# Minibinder variants against a PadR-family protein

The target is transcription regulator PadR N-terminal domain-containing protein.

Target sequence: MYYVVVVEGGTTVSTQLRKGVIEICVLTMINHKDMYGYEVVEAISKVMDIKESTIYPLLRRLTAESNFETYIVKSEEGPDRKYYKITAEGKEKLKTLVDEWDKFVDDVNSILEVYRKEKMYE

Starting binder: MSIKEEALQYLSKYKKLFRRFDKNGRKFKFFDRAELLGHLLDFLEAKGYKVEVTEELVEEAFKAKDADEFFDLLDEFIDEVLAQ

Predicted starting complex, target first:
């Protein structure tokens, strides 16, 4: 799980949380099957509101970090399609991130029970 | 041939293709633009340039209203990269 860094301005915390979640989502979808960029955006968009402008730089960064490898499939009507395939390193990163996420969510949910129990007695 | 001329030569067939899309009323899909941008970035990186891909770059590329505007943005981007 990415460490959440609180930065002056407040909105930066929300941005950092989203980036960590999106990375897990991208690794998860490509671990499921090889995809080109449009398929990743489409798959994630079914669950959450996401911009193409967020996904494509992330795909390039994760590839540069050796979490994906790529191959080209020729297209008859447009630019050739770059497919992303998860590497062994990418699978290890995904596992680590999911484990960290699960612990983070459990910790946060434990604290949130204070709030939820208080709301129940109102 | 300069690196810019090589890049523009590579882009020229896609410029023709995208102009046909405009004339035929076929909608640009973000993946057509994204894939072409990605190939251009790969080309520039293969020539030894470090290319930062930002959300702003991708947003500008997807906001282009037609093929001419899109390829003008790519031309300007090539100039920015080569000026490093």
């Amino acid at each position: 799980m990415y460490y959440v860094v609180v930065v002056e301005g407040g909105t930066t915390v929300s941005t950092q949380l989203r980036k960590g979640v999106i990375e897990i989502c991208v690794l998860t979808m490509i671990n499921h099957k090889d995809m080109y960029g449009y398929e990743v955006v489409e798959a994630i968009s079914k669950v959450m509101d996401i911009k193409e402008s967020t996904i494509y730089p992330l795909l390039r960064r994760l590839t540069a970090e050796s979490n994906f490898e790529t191959y080209i499939v020729k297209s008859e009507e447009g630019p050739d399609r770059k497919y992303y395939k998860i590497t062994a390193e990418g699978k290890e990163k995904l596992k680590t991130l999911v484990d960290e996420w699960d612990k983070f969510v459990d910790d946060v949910n434990s604290i949130l029970e204070v709030y939820r129990k208080e709301k129940m007695y109102e | 041939m300069s690196i810019k001329e090589e890049a523009l030569q590579y882009l020229s067939k896609y410029k023709k293709l995208f102009r046909r899309f405009d004339k035929n009323g076929r909608k640009f899909k973000f993946f057509d633009r994204a894939e072409l941008l990605g190939h251009l970035l790969d080309f520039l990186e293969a020539k030894g340039y470090k290319v930062e891909v930002t959300e702003e770059l991708v947003e500008e590329a997807f906001k282009a209203k037609d093929a001419d505007e899109f390829f003008d943005l790519l031309d300007e981007f090539i100039d920015e990269v080569l000026a490093q």

All structures and binding effects described here are computed predictions, and none has been measured in an experiment.

## p.Asp42Tyr

As a result of p.Asp42Tyr, predicted affinity falls sharply. In the starting binder, Asp42 on helix 2 forms salt bridges with target Arg60 and Lys82. The tyrosine variant has no reliable bound structure, probably because a bulky neutral ring cannot replace that charge pairing. The start remains the working design.

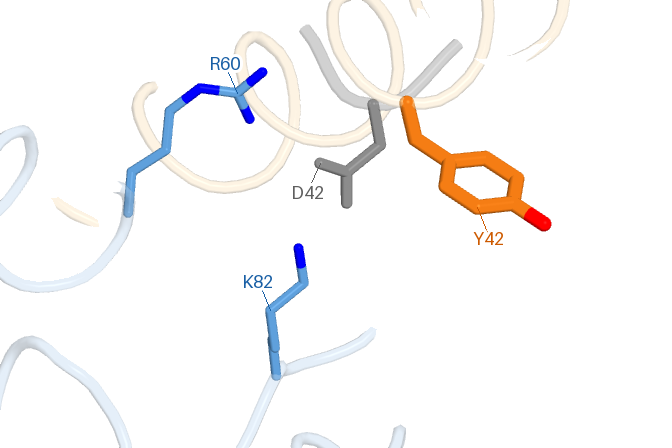
The p.Asp42Tyr swap beside target Arg60 and Lys82, with the old side chain gray, the new one orange and target residues blue. These views use one predicted model apiece and draw its polar contacts as dashes; the description keeps to bonds found in a majority of the models.

## p.Glu35Asp/p.Leu36Ala/p.Glu55Asp

If p.Glu35Asp/p.Leu36Ala/p.Glu55Asp is introduced, binding is expected to weaken. On helix 2, binder Glu35 lies against target Arg81 and hydrogen-bonds to the Lys82 backbone, while binder Leu36 rests on target Pro79. On helix 3, binder Glu55 touches target Ser53 and hydrogen-bonds to Thr54. Shorter side chains may not reach these partners, but the new placement is uncertain and no swap can be singled out. None is kept.

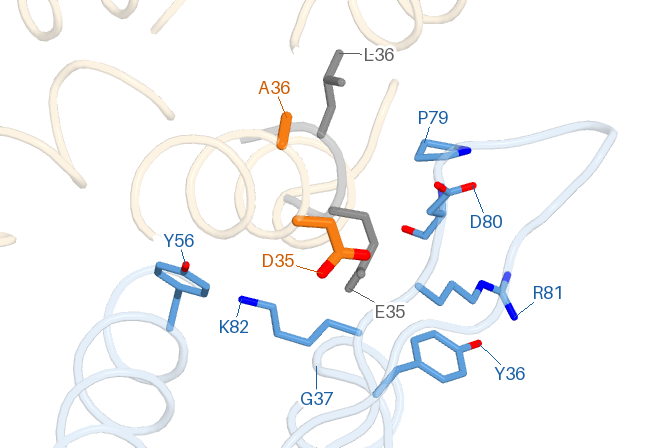
The p.Glu35Asp and p.Leu36Ala swaps near target Tyr36, Pro79, Arg81 and Lys82.

## p.Asp42Leu/p.Glu59Lys

Against the working design, p.Asp42Leu/p.Glu59Lys is predicted to give a far poorer binder. Besides the acid at binder position 42, it removes Glu59 on helix 3, which pairs with target Lys51 and hydrogen-bonds to target Ser53. No dependable complex emerges. Lost salt bridges and repulsion between lysines could both contribute, and the pair is dropped.

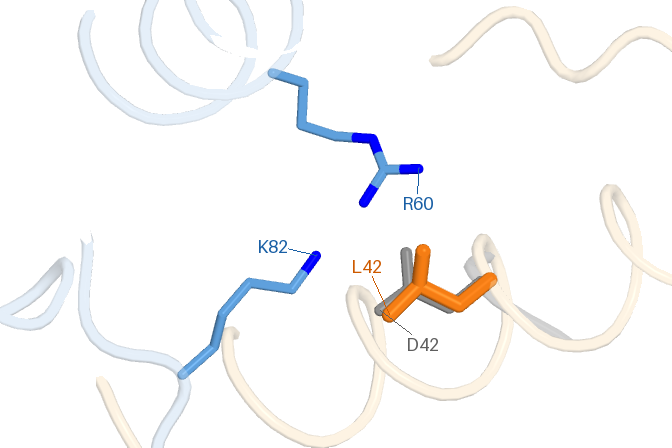
The p.Asp42Leu swap, overlaid on the earlier design's pose, with target Arg60 and Lys82.

## p.Asp32Leu

What p.Asp32Leu does to modelled binding is leave it much as it is. Binder Asp32 on helix 2 sits against target Pro79, whereas leucine only grazes Gly78 and Pro79. Elsewhere, binder Arg20 gains a salt bridge to target Glu77, and binder Lys27 reaches target Tyr38 and Glu42. These additions bring no clear benefit, so Asp32 stays.

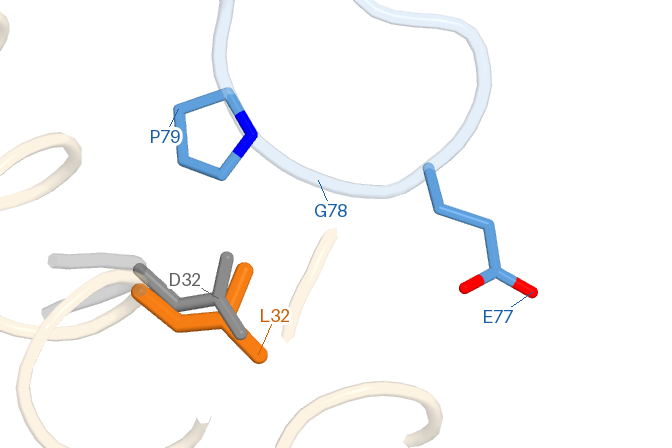
The p.Asp32Leu swap beside target Glu77, Gly78 and Pro79.

## p.Gly38Met

Once p.Gly38Met is in the sequence, predicted affinity is higher. Binder Gly38 on helix 2 scarcely reaches target Arg60, while methionine packs against target Tyr56 and Arg60. Its flexible, nonpolar side chain likely fills vacant space along the ring and the arginine's carbon chain. Binder Glu55 loses its hydrogen bond to target Thr54, apparently an affordable cost. Met38 joins the working design.

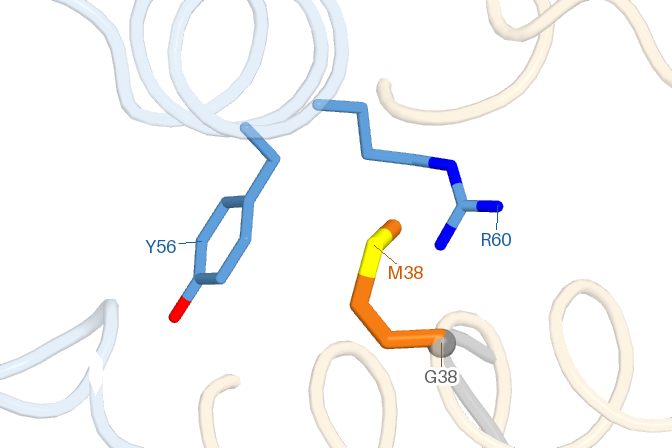
The p.Gly38Met swap with target Tyr56 and Arg60.

## p.Phe31Trp/p.Val58Lys

As a result of p.Phe31Trp/p.Val58Lys, computed affinity drops steeply. Binder Phe31 on helix 2 contacts target Tyr38 and Arg81, and binder Val58 on helix 3 contacts target Ser53 and Pro57. The variant cannot be placed with confidence. Crowding by the larger ring or a charge in a snug packing site could be responsible. Both swaps are discarded.

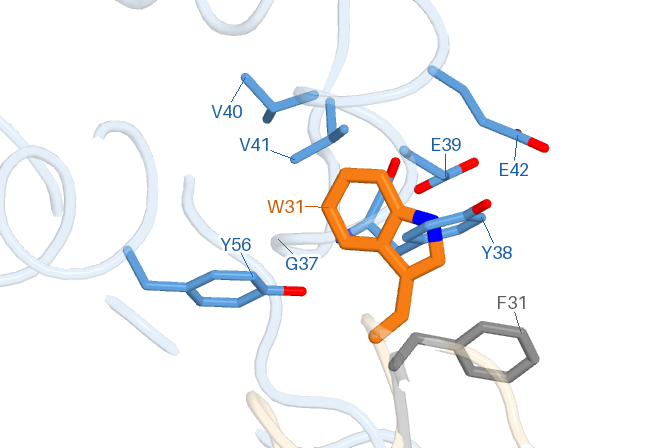
The p.Phe31Trp swap, overlaid on the earlier design's pose, near target Tyr38, Val41 and Tyr56.

## p.Lys23Arg

If p.Lys23Arg is introduced, binding is expected to stay about the same. This position on binder helix 1 makes no lasting target contact with either residue, and the positive charge is conserved. The working design keeps Lys23.

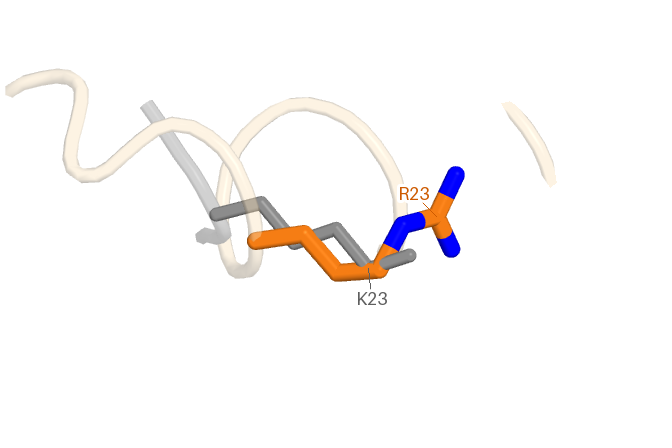
The p.Lys23Arg swap, with no target residue near enough to draw.

## p.Glu35Leu/p.Asp42Phe/p.Glu59Leu

Compared with the working design, p.Glu35Leu/p.Asp42Phe/p.Glu59Leu is predicted to bind much more weakly. The binder's original acids engage the target's Lys82 backbone, Ser53, and the charges of Arg60, Lys82 and Lys51. Hydrophobic side chains cannot supply those hydrogen bonds and salt bridges, which may be why no convincing bound arrangement appears. The set is dropped.

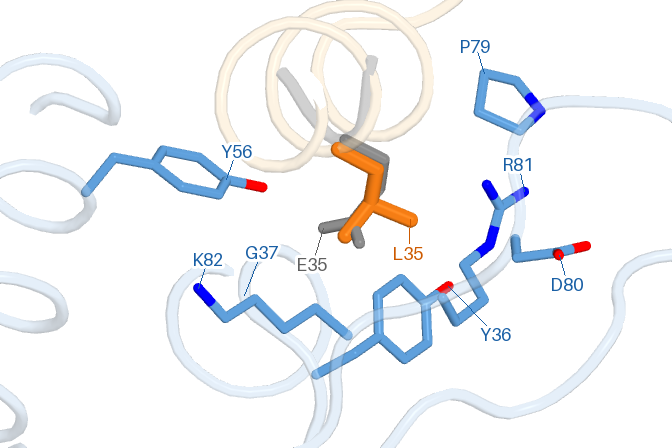
The p.Glu35Leu swap, overlaid on the earlier design's pose, near target Tyr36, Arg81 and Lys82.

## p.Phe21Trp/p.Leu41Ala

What p.Phe21Trp/p.Leu41Ala does to predicted binding is strengthen it greatly. On helix 1, binder Phe21 touches target Glu77, and the broader tryptophan also covers Gly78. On helix 2, alanine gives up most of binder Leu41's contact with target Arg60.

Elsewhere, the binder's Val51 backbone gains a hydrogen bond to target Arg60, binder Glu55 regains its bond to target Thr54, and binder Val58 meets target Tyr56. Binder Leu17 and Val53 lose touch with target Gly78 and Pro57, respectively. Wider loop coverage or more room around Arg60 may explain the gain, but the effects cannot be separated. Both swaps are carried forward.

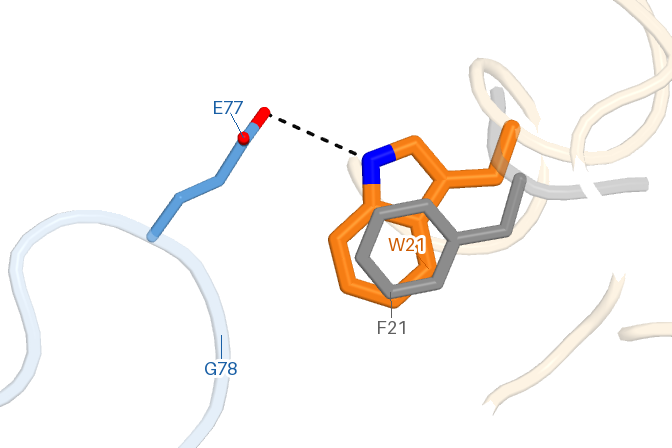
The p.Phe21Trp swap beside target Glu77 and Gly78.

## p.Asp32Met/p.Val53Phe/p.Phe62Arg

Once p.Asp32Met/p.Val53Phe/p.Phe62Arg is in place, modelled affinity is lower. Binder Met32 still touches target Pro79, and Phe53 in the binder's loop extends from target Arg60 to Tyr56 and Pro57. On helix 3, however, binder Arg62 only brushes target Glu52, where phenylalanine lies against Glu52 and Tyr56. Binder Phe18 also loses its packing, Val51 its backbone hydrogen bond and Glu59 its salt bridge. These losses seem to outweigh the added packing, and no swap is kept.

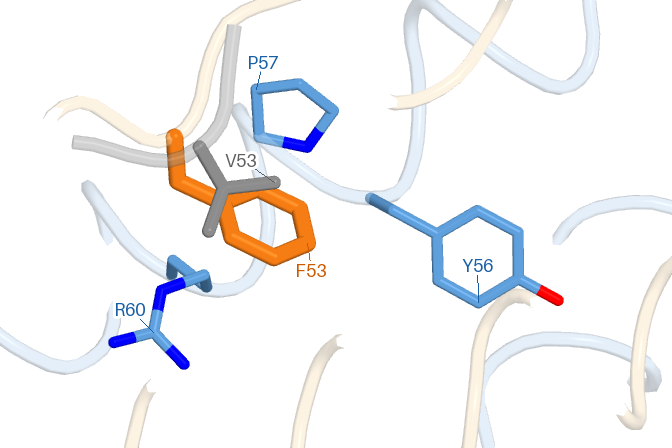
The p.Val53Phe swap with target Tyr56, Pro57 and Arg60.

## p.Glu35Gln/p.His39Lys/p.Glu59Thr

As a result of p.Glu35Gln/p.His39Lys/p.Glu59Thr, predicted affinity decreases greatly. Binder Gln35 preserves the bond to the target's Lys82 backbone and adds contact with Pro79. On helix 2, binder Lys39 loses histidine's packing and backbone hydrogen bond at target Asp80. Binder Thr59 hardly reaches target Ser53 and has no charge to pair with Lys51. The polar losses are plausible causes, though neither is isolated. The working design stands.

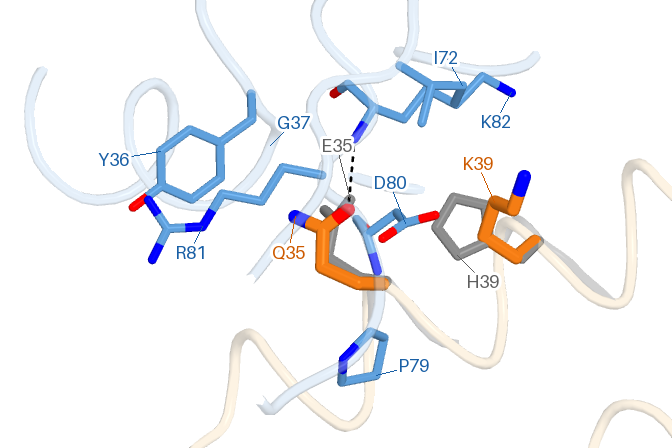
The p.Glu35Gln and p.His39Lys swaps near target Pro79, Asp80, Arg81 and Lys82.

## p.Phe18Asp

If p.Phe18Asp enters the binder, binding is expected to weaken. Binder Phe18 on helix 1 rests on target Pro79, while aspartate finds no stable partner. Binder Trp21 and Arg26 also let go of target Glu77, although binder Leu17 and Glu35 gain contacts on the same loop. A negative charge may be unwelcome near the target's acidic Glu77 and Asp80. Phe18 stays.

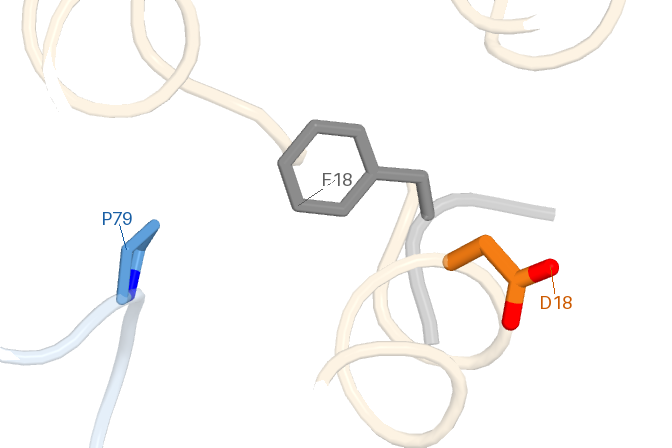
The p.Phe18Asp swap beside target Pro79.

## p.Phe30Asn/p.Phe31Lys/p.Leu36Val

Against the working design, p.Phe30Asn/p.Phe31Lys/p.Leu36Val is predicted to make a better binder. On helix 2, binder Phe30 only skims target Glu52, whereas asparagine hydrogen-bonds to it. Binder Lys31 and Val36 maintain the packing against target Tyr38 and Pro79, respectively. Binder Glu55 gains a salt bridge to target Lys51, while helix 1 gains and loses contacts along the target loop. An amide plausibly suits the acidic neighbor better than a phenyl ring, but the credit belongs to the set. All three swaps are kept.

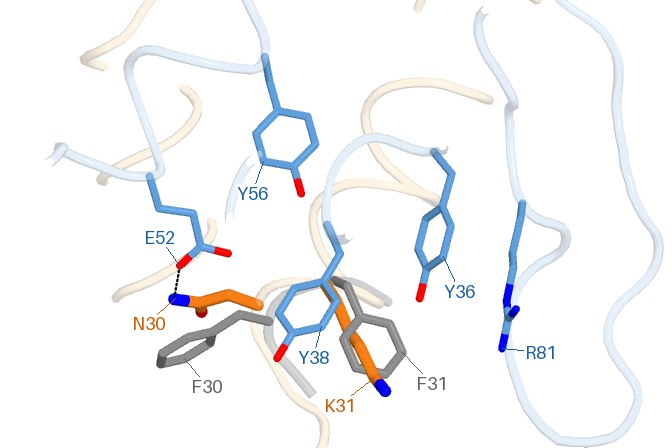
The p.Phe30Asn and p.Phe31Lys swaps near target Tyr36, Tyr38, Glu52 and Tyr56.

## p.Glu35Asn

What p.Glu35Asn does to computed binding is weaken it. Binder Glu35 now lies against target Tyr36 and still hydrogen-bonds to the Lys82 backbone. Asparagine only contacts target Pro79. Since glutamine retains that bond in an earlier variant, reach probably matters more than charge for making it. Glu35 stays.

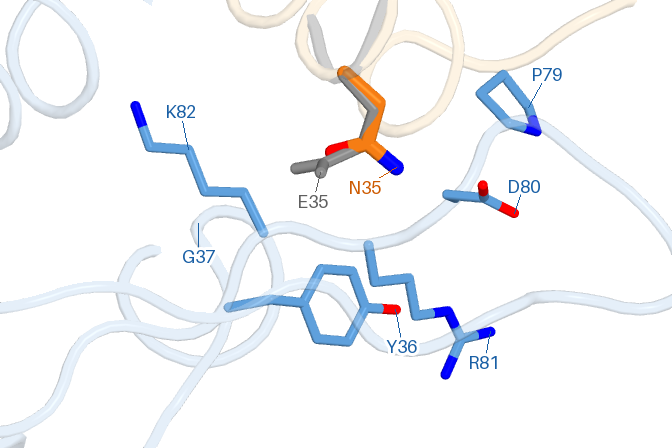
The p.Glu35Asn swap near target Tyr36, Pro79 and Lys82.

## p.Val53Ile

Once p.Val53Ile is in the sequence, predicted affinity is essentially unchanged. Either side chain in this binder loop leans on target Arg60, and the extra carbon finds no new partner. Val53 is retained.

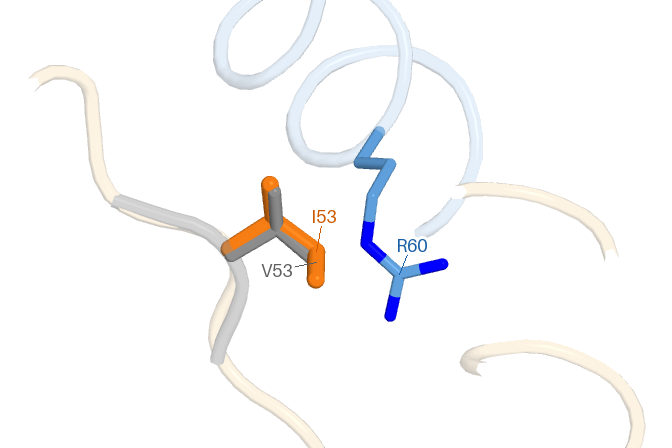
The p.Val53Ile swap beside target Arg60.

## p.Phe18His

With p.Phe18His, modelled affinity holds. Binder His18 lacks phenylalanine's steady contact with target Pro79, but binder Trp21 now touches target Glu77 and binder Arg26 hydrogen-bonds to its backbone. This suggests that aspartate's earlier penalty involves more than lost proline packing. The working design keeps Phe18.

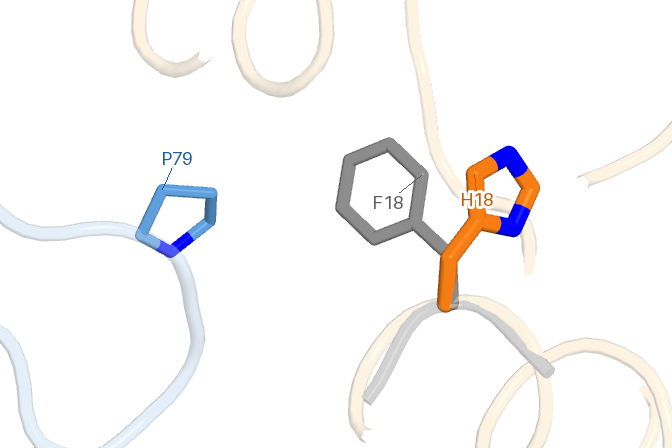
The p.Phe18His swap beside target Pro79.

## p.Arg26Lys/p.Glu76Lys

If p.Arg26Lys/p.Glu76Lys is introduced, binding is expected to remain similar. Arg26 in a binder loop makes only glancing contact with target Glu77, and lysine makes none that persists. Binder position 76 on helix 4 has no steady target partner with either charge. Neither swap is carried forward.

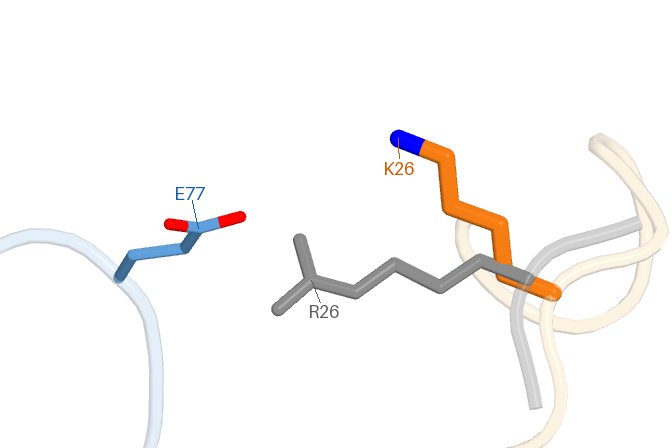
The p.Arg26Lys swap with target Glu77.

## p.Asp32Glu/p.His39Gln

Relative to the working design, p.Asp32Glu/p.His39Gln is predicted to bind about equally well. Binder Glu32 still meets target Pro79. Binder Gln39 loses histidine's packing but preserves the hydrogen bond to the target's Asp80 backbone, which binder Tyr14 now also bonds to. Keeping that bond may explain why glutamine is tolerated. The working design is unchanged.

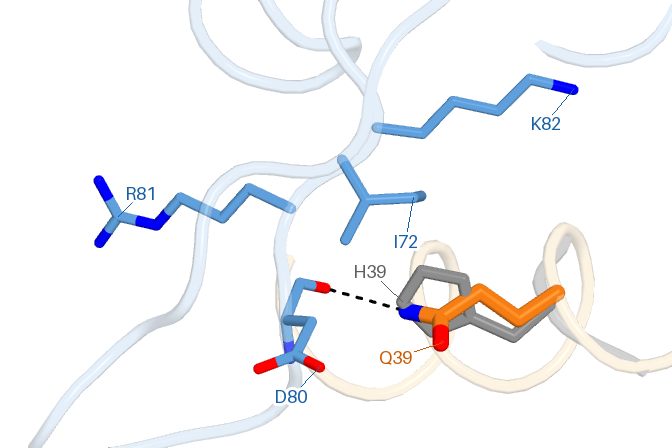
The p.His39Gln swap near target Ile72, Asp80, Arg81 and Lys82.

## p.Phe62Arg

What p.Phe62Arg does to predicted binding is weaken it. Binder Phe62 spans target Glu52, Ser53 and Tyr56, while arginine touches only Glu52, without forming a salt bridge. Binder Glu55 and Glu59 both lose their pairing with target Lys51, and the hydrogen bond to target Thr54 disappears. The ring may help seat binder helix 3, and it stays.

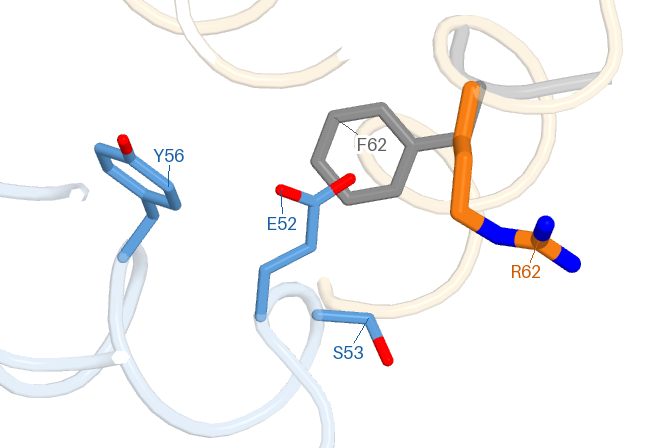
The p.Phe62Arg swap with target Glu52, Ser53 and Tyr56.

## The resulting design

The best-ranked design carries p.Phe21Trp/p.Phe30Asn/p.Phe31Lys/p.Leu36Val/p.Gly38Met/p.Leu41Ala. It is predicted to bind far better than the start, with a confidently modelled interface.

Final binder: MSIKEEALQYLSKYKKLFRRWDKNGRKFKNKDRAEVLMHLADFLEAKGYKVEVTEELVEEAFKAKDADEFFDLLDEFIDEVLAQ

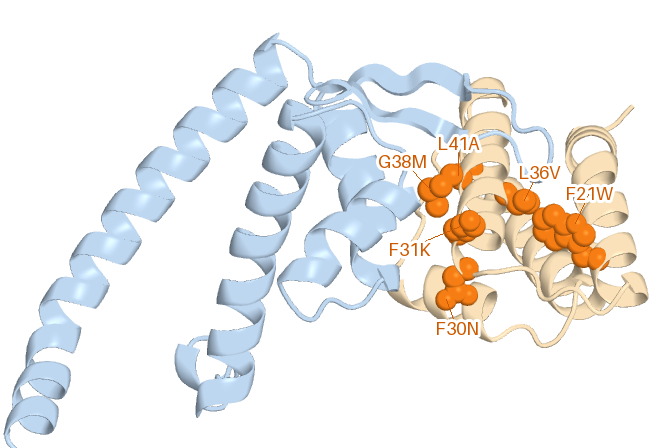
The whole final complex, with the target pale blue, the binder pale orange and side chains that differ from the start as orange spheres.

## What this target wants from a binder

The predictions favor acids facing the target's basic residues: binder Asp42 at target Arg60 and Lys82, binder Glu45 at target Arg60, and binder Glu55 and Glu59 at target Lys51. They also favor polar side chains that reach the target's backbone, with binder Glu35 bonding to target Lys82 and histidine or glutamine at binder position 39 bonding to target Asp80.

For packing, they favor binder Met38, Val58 and Phe62 against the target helix that carries Tyr56. Binder Trp21 on the target's Gly78 loop, together with a small Ala41, gives the largest predicted gain. Binder Asn30, hydrogen-bonded to target Glu52, is favored as a set with binder Lys31 and Val36. The swaps tried at binder positions 23, 26 and 76 matter little, as do leucine or glutamate at 32 and isoleucine at 53.

Single swaps argue against tyrosine at binder position 42, asparagine at 35, aspartate at 18 and arginine at 62. Combined swaps also caution, less directly, against removing binder Glu59 or putting a charge at position 58. Overall, the predictions favor filling vacant space at the interface while preserving its salt bridges and backbone hydrogen bonds.